Researcher: An aspartate, followed by a glycine and an isoleucine, marks one strand of this site on a GyrI-like small molecule binding domain-containing protein from Enterococcus.

The target sequence is: MFEPTKPRHSDVPFDVVPEHMQQEIWHMIFMRPMKGLPLTSPQRFHFFKNKIAGTLSVVYSQSDPYFSDGITAPYVEAYKDIEFPKAMYVYDDGNELLMTLDEKPV

The binder, a nanobody, starts as: QVQLVESGGGLVQPGGSLRLSCAASGSSFRIYLMGWYRQAPGEQRESVASMSSGGRSTYADSVKGRFTISRDNAKNTVALQMNSLKPEDTAVYYCHAIALVDDDYEEYWGQGTQVTVSS

The predicted pose of the binder on its target:
């Protein structure tokens, strides 16, 4: 179960994933392609910095039912020195949506 | 290993069109974020367009409205339709993929295909 209109909360520090990027990630969930598919926990986000081309890619996915989304954009100067985490997750915990770096074991 | 094979480059006059194609192989294609980059001599490689398996596309501002990225998930291909070509679009164009390998994302590049826009 994942209801995208629930109140949102993030325990991800802004020096790990900048606030603007966290806002874009919330927006990706809201504006996801294939809106007819059921949402499940977690929504997964993977980051990839391409230092050769100066781009950041964010791959957004869900396992079952499967879908994938993503963006690639030039990163702004403020992101140049940020080491993004490998992955980030958004869970529906029943009361709210939680953005976190911690993958839950179940 | 993911392999990317590009085709469709060539010489074209200003205002002309070309269609680039890239075939991708590998075991985890369903989550590939595919893209096109370009590099002119002496320049840094730059992003041109990208497309997720779910169909979200992005474009560099310099190509918006002229270039269209598309994807055929059944054939594991991505294409770049380039219209209204300008001399500034002259570059080697590279297919690019971010692919899932053993629960990690890895980057792959094609060999490049030359596009030359000249009278």
């Amino acid at each position: 179960m994942f209801e995208p209109t629930k109140p949102r909360h993030s325990d991800v520090p802004f020096d790990v994933v900048p606030e603007h990027m966290q806002q874009e990630i919330w927006h990706m969930i809201f504006m996801r392609p294939m809106k007819g598919l059921p949402l499940t926990s977690p929504q997964r986000f993977h980051f990839f910095k391409n230092k050769i081309a100066g781009t950041l890619s964010v791959v957004y996915s869900q396992s079952d039912p499967y879908f994938s989304d993503g963006i690639t954009a030039p990163y702004v100067e403020a992101y140049k020195d940020i080491e993004f985490p490998k992955a980030m997750y958004v869970y529906d915990d029943g009361n709210e949506l939680l953005m976190t770096l911690d993958e839950k074991p179940v | 290993q993911v392999q990317l094979v590009e085709s469709g480059g060539g010489l074209v006059q200003p205002g002309g069109s070309l269609r680039l194609s890239c075939a991708a192989s590998g075991s985890s294609f369903r989550i590939y974020l595919m893209g096109w980059y370009r590099q002119a001599p002496g320049e840094q490689r730059e992003s041109v367009a990208s497309m997720s398996s779910g169909g979200r596309s992005t474009y560099a501002d310099s190509v918006k409205g002229r270039f269209t990225i598309s994807r055929d998930n059944a054939k594991n291909t991505v294409a770049l339709q380039m219209n209204s070509l300008k001399p500034e679009d002259t570059a080697v164009y590279y297919c690019h993929a971010i692919a899932l390998v053993d629960d990690d994302y890895e980057e792959y590049w094609g060999q490049g295909t030359q596009v030359t826009v000249s009278s």

Numbering runs sequentially along each chain, without an antibody scheme. How do they meet?

Modeller: Every structure and shift in binding here is a computational prediction, not an experimental observation. The nanobody's CDR2 lies along target residues S68 to T72, including that aspartate, D69. CDR3 covers target H46, F48 and V59, while CDR1 and the framework add further contacts.

Researcher: What happens with S53G and I98Y? S53 in CDR2 grazes target Y66 and S68, and I98 in CDR3 rests on target F48.

Modeller: Computed binding goes down, and the variant has no reliable pose. Tyrosine may crowd F48, or glycine may loosen the loop; the pair cannot tell us which.

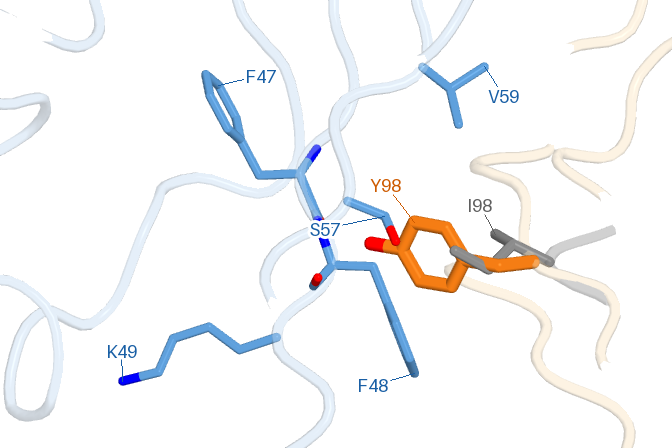
I98Y, laid onto the starting pose near target F48, S57 and V59, with the old side chain gray, the new one orange and target residues blue. Only one of the repeated predictions is pictured each time, with dashes for its possible hydrogen bonds; only those that persist from model to model count as bonds in the text.

Researcher: And S53P at that same position, with D103E in CDR3? The backbone of D103 hydrogen-bonds to target K86.

Modeller: Computed binding holds about level, so neither is kept. E103 preserves the bond, as one might expect of a backbone contact. P53 settles against target D69, but binder R56 stops packing there, perhaps an even trade.

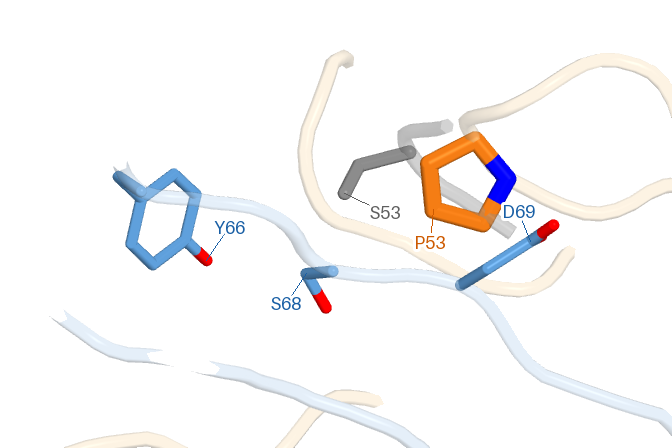
S53P beside target Y66, S68 and D69.

Researcher: What about R56V? This CDR2 arginine forms a salt bridge with target D69, lies against D69 and I71, and hydrogen-bonds to the target's M31 backbone.

Modeller: Down goes computed binding, with no dependable pose. Valine probably lacks both the reach and the charge to serve this patch.

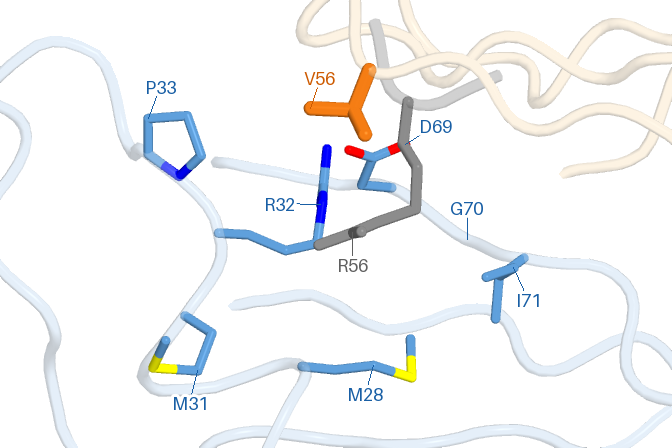
R56V with target M31, D69 and I71.

Researcher: In CDR3, D103W replaces the residue bonded to target K86, and Y105Q replaces a ring lying on target H46 and V59. What follows?

Modeller: Computed binding goes down, and the placement is uncertain. Losing the ring's broad packing surface could explain it, but so could the bulky tryptophan.

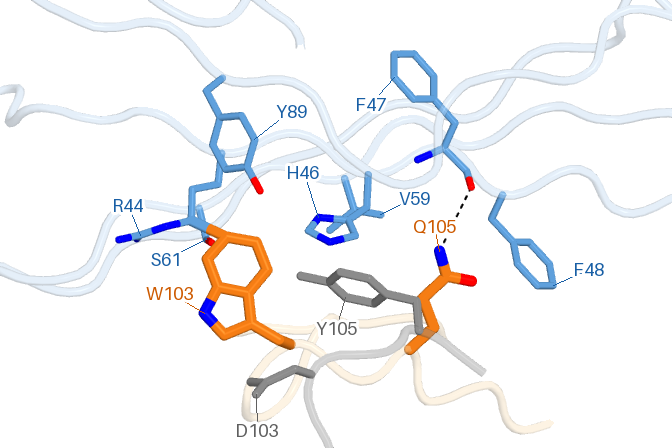
Y105Q and D103W with target H46, F48 and V59.

Researcher: How do S52H and T58Y fare in CDR2? S52 touches and hydrogen-bonds to target D69. T58 sits on target I71 and bonds to the T72 backbone.

Modeller: They send computed binding down, again without a trustworthy pose. Both put rings where small polar groups meet the strand, so crowding is plausible.

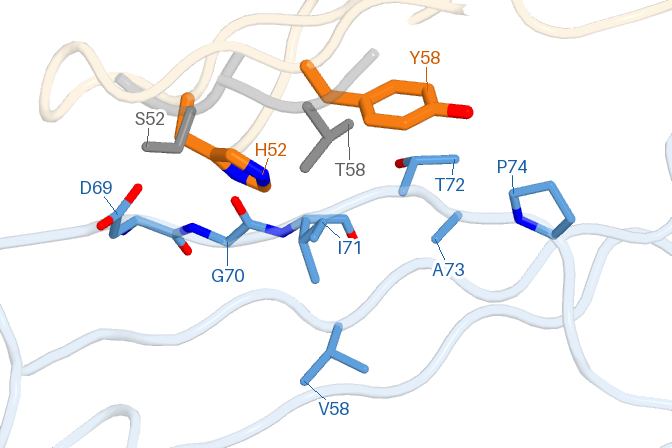
S52H and T58Y along target D69 to T72.

Researcher: Take T58N at that position, together with Y32H in CDR1, where the tyrosine has no steady target contact.

Modeller: Computed binding goes up, and both enter the working design. H32 nestles against target V59, Y66 and S68, hydrogen-bonding to the latter two, while N58 keeps threonine's contacts. Binder S53 and Y105 gain bonds to target S68 and S61 respectively, though binder E107 loses one to target N50. The compact, polar histidine ring looks useful, but its contribution is not isolated.

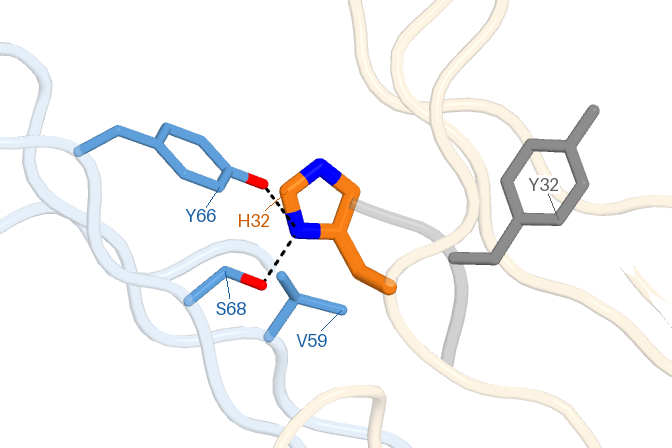
Y32H with target V59, Y66 and S68.

Researcher: What does G54A do? That CDR2 glycine only brushes target K35 and S68.

Modeller: Computed binding goes up sharply, and the working design takes A54. It packs against target F67 and D69, and binder S50 now packs against target T72. The added methyl probably fills a small gap and may also steady the loop.

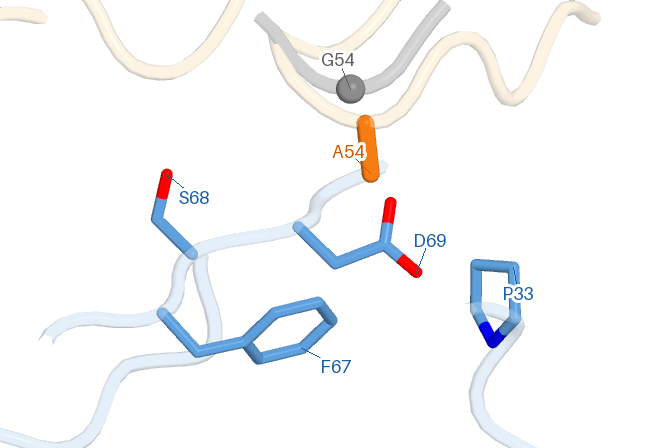
G54A with target F67, S68 and D69.

Researcher: Next door, S53 hydrogen-bonds to target S68. What about S53T?

Modeller: Computed binding is essentially unchanged, so serine stays. Threonine only skims S68, suggesting that the bond contributes little.

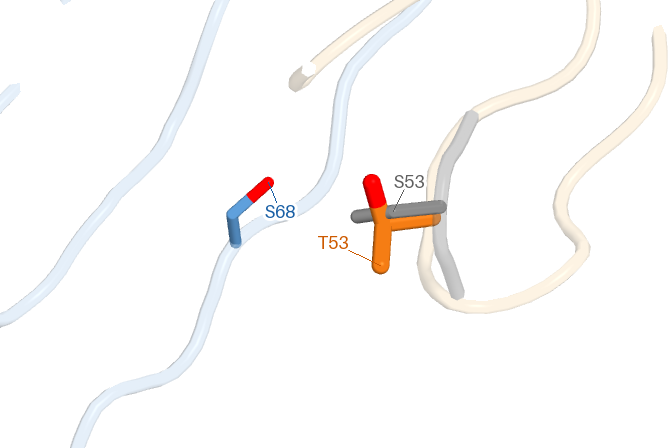
S53T beside target S68.

Researcher: And N58D, where asparagine rests on target I71 and bonds to the T72 backbone?

Modeller: Computed binding goes down steeply. D58 hardly reaches either residue, binder S50 loses its hold on T72, and binder L33 leaves I71. Aspartate has a similar shape, but its side chain cannot donate a hydrogen bond, and its charge probably sits poorly against isoleucine.

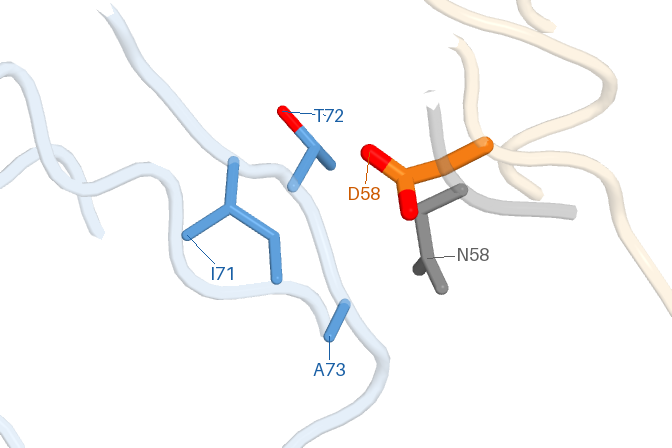
N58D with target I71, T72 and A73.

Researcher: Consider L33V in CDR1 with S50Q in CDR2. L33 covers target G70 and I71; S50 touches target T72 and bonds to its backbone.

Modeller: The pair takes computed binding down a long way. V33 retains only G70, Q50 touches T72 without the bond, and binder A54 loses its packing. Shortening one side chain while lengthening the other may unseat CDR2.

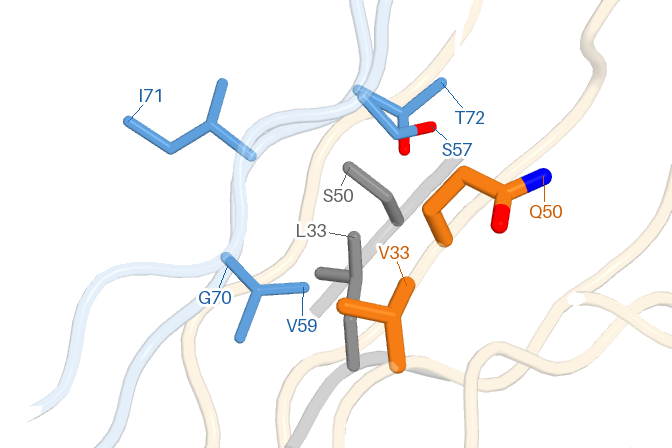
L33V and S50Q with target G70, I71 and T72.

Researcher: What about R56E, reversing the charge that pairs with target D69 on a side chain that also lies against I71?

Modeller: Computed binding goes far down. E56 makes scant contact with D69, and binder S50 and N58 lose packing along the strand. Repulsion between the two acids is the likely cause.

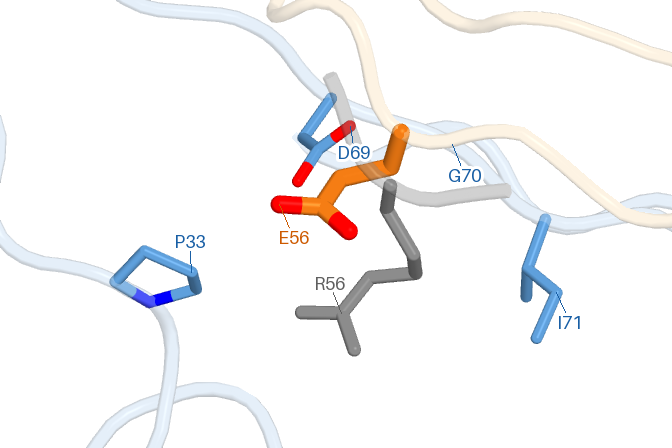
R56E with target D69, G70 and I71.

Researcher: Suppose R56K comes with N58G, altering both the partner of target D69 and the residue holding target I71 and T72.

Modeller: Computed binding goes down heavily. Lysine keeps the salt bridge but misses I71, G58 has no stable contact, and binder Y37 and S50 let go of T72. The bridge alone seems insufficient to hold this stretch.

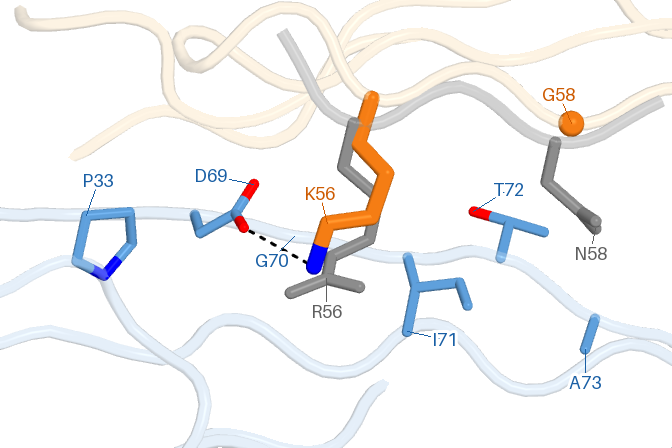
R56K and N58G along target D69 to A73.

Researcher: How about S52I and A54L? S52 bonds to target D69 and packs on D69 and G70, while A54 meets target F67 and D69.

Modeller: Computed binding goes down by a wide margin, with no convincing pose. Isoleucine removes the hydroxyl, and leucine may overfill the space that alanine fits. Either could be responsible.

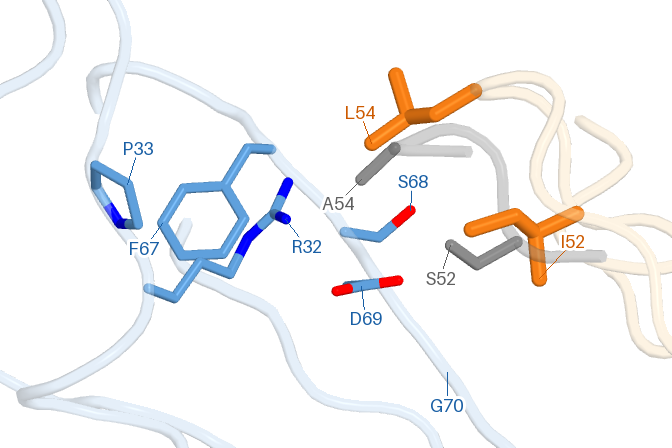
S52I and A54L along target F67 to G70.

Researcher: What does N58G do alone, removing the side chain beside target I71 and T72?

Modeller: On its own it drives computed binding far down. Glycine makes no lasting contact, binder Y37 slips off target T55 and T72, and binder S50 loses its T72 bond. Position 58 appears to support its neighbours too. This change could account for the earlier drop alongside R56K, leaving lysine's effect unresolved.

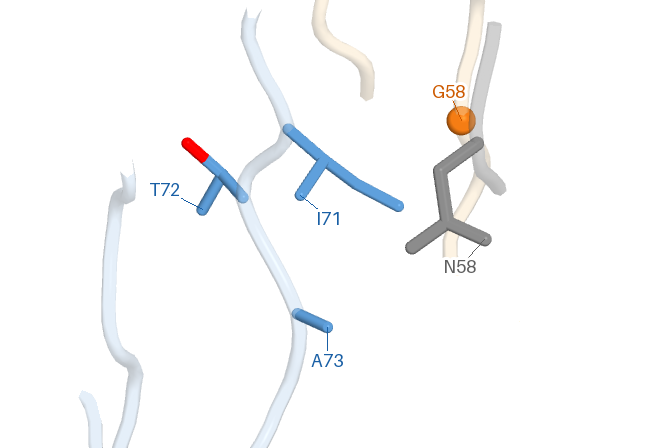
N58G with target I71, T72 and A73.

Researcher: Now combine R56V, at the salt bridge to target D69, with Y105L. Y105 spans target H46, F48 and V59 and hydrogen-bonds to S61.

Modeller: Computed binding goes down greatly, and no pose is credible. R56V was already unfavourable alone, so leucine's share is unknown, although it cannot supply tyrosine's hydroxyl.

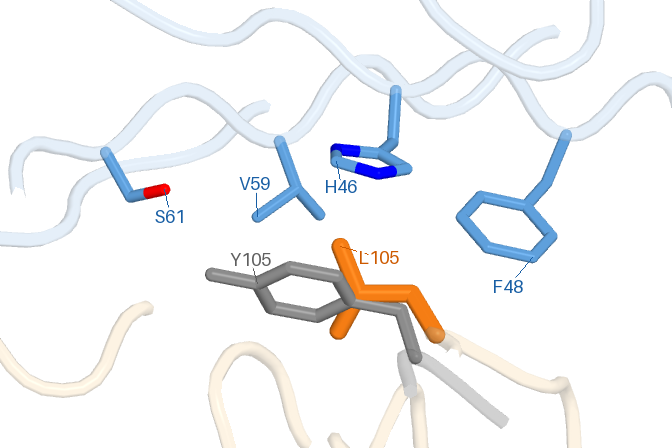
Y105L with target H46, F48, V59 and S61.

Researcher: What of L100E and E106L in CDR3? L100 has no regular target contact, and E106 just grazes target F48.

Modeller: Computed binding goes up, and both join the working design. E100 still makes no steady contact, and L106 still only grazes F48. Some contacts even disappear: binder H32's bond to target Y66, A54's packing on target F67, and D104's salt bridge to target K86. The contacts do not explain this gain.

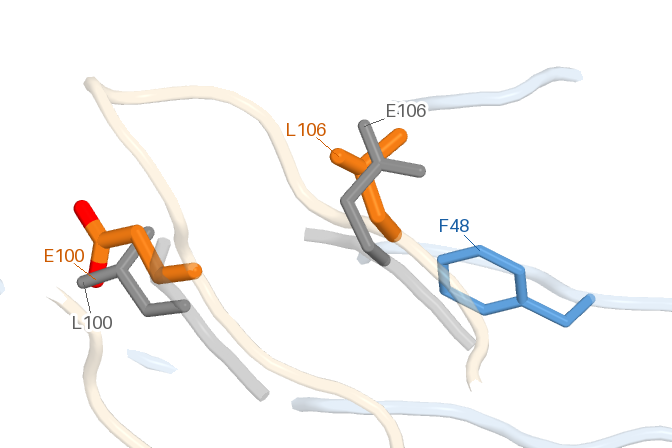
E106L and L100E, with target F48.

Researcher: And Y105H with E107I? Y105 covers target H46, F48 and V59 and bonds to S61, while E107, also in CDR3, leans on F48.

Modeller: Here computed binding goes down. I107 keeps the F48 contact and H105 keeps H46 and F48, but V59 and S61 are lost, as is binder H32's packing on target Y66. The smaller ring may fall short, though E107I could contribute.

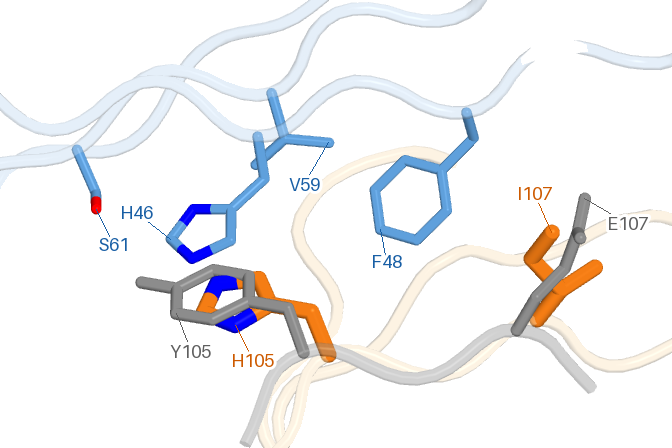
Y105H and E107I with target H46, F48, V59 and S61.

Researcher: What happens when R56K accompanies I98M? R56 holds target D69 and I71, and I98 sits against target F48 and V59.

Modeller: Computed binding goes down markedly, and the pose is unresolved. These flexible replacements may fit less well than arginine's flat charged group and isoleucine's branch, but their effects cannot be separated.

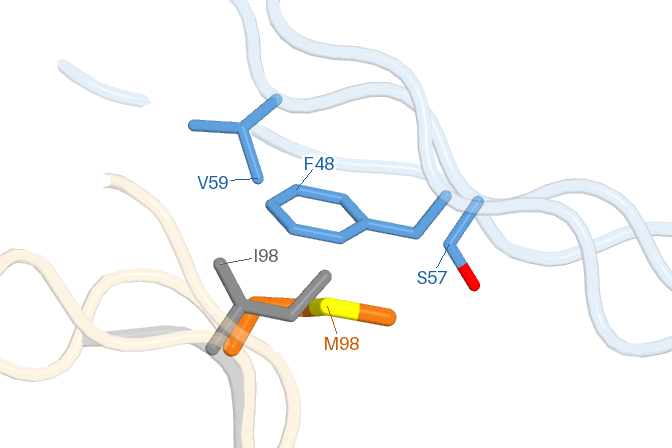
I98M with target F48, S57 and V59.

Researcher: And S52H with L106V? S52 bonds to target D69 and touches G70; L106 lightly meets target F48.

Modeller: Computed binding goes down substantially. V106 still brushes F48. H52 packs along target S68 to G70 and bonds to S68 and the D69 backbone, yet binder Y37 and S50 lose T72. The ring may win local contacts by displacing its neighbours, though it is never tested alone.

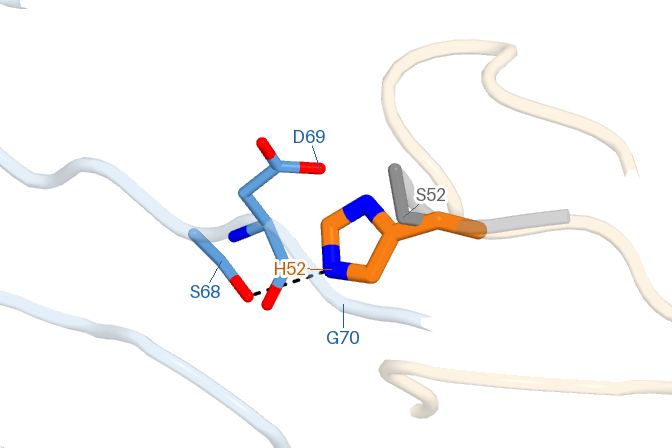
S52H with target S68, D69 and G70.

Researcher: Which design comes out best overall?

Modeller: The working design with Y32H, G54A, T58N, L100E and E106L. Its computed binding is far above the start, and its interface is confidently predicted.

Its sequence is: QVQLVESGGGLVQPGGSLRLSCAASGSSFRIHLMGWYRQAPGEQRESVASMSSAGRSNYADSVKGRFTISRDNAKNTVALQMNSLKPEDTAVYYCHAIAEVDDDYLEYWGQGTQVTVSS

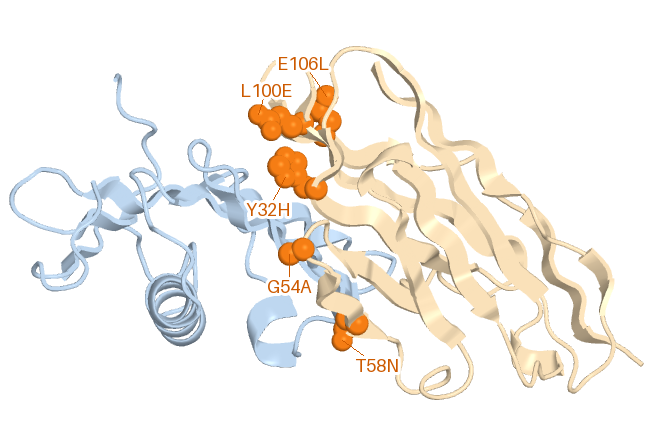
The final complex, with the target pale blue, the binder pale orange and side chains that differ from the start as orange spheres.

Researcher: What does this target want from a binder?

Modeller: The predictions favor a close fit along target D69 to T72. On the binder, that means arginine at 56 to pair with D69 and cover I71, a small neutral hydrogen-bonding residue such as asparagine at 58, and alanine at 54, the clearest single gain.

Evidence from paired changes also supports serines at binder 50 and 52, leucine at 33, and histidine at 32 facing target Y66 and S68. Over target H46, F48 and V59, it favors keeping binder Y105 and I98. Binder position 53 is more forgiving.

The predictions argue against acids at binder 56 or 58, valine at 56, glycine at 58 and, less certainly, bulk at 50, 52 or 54. They also caution against added local contacts that cost the binder its hold on target T72.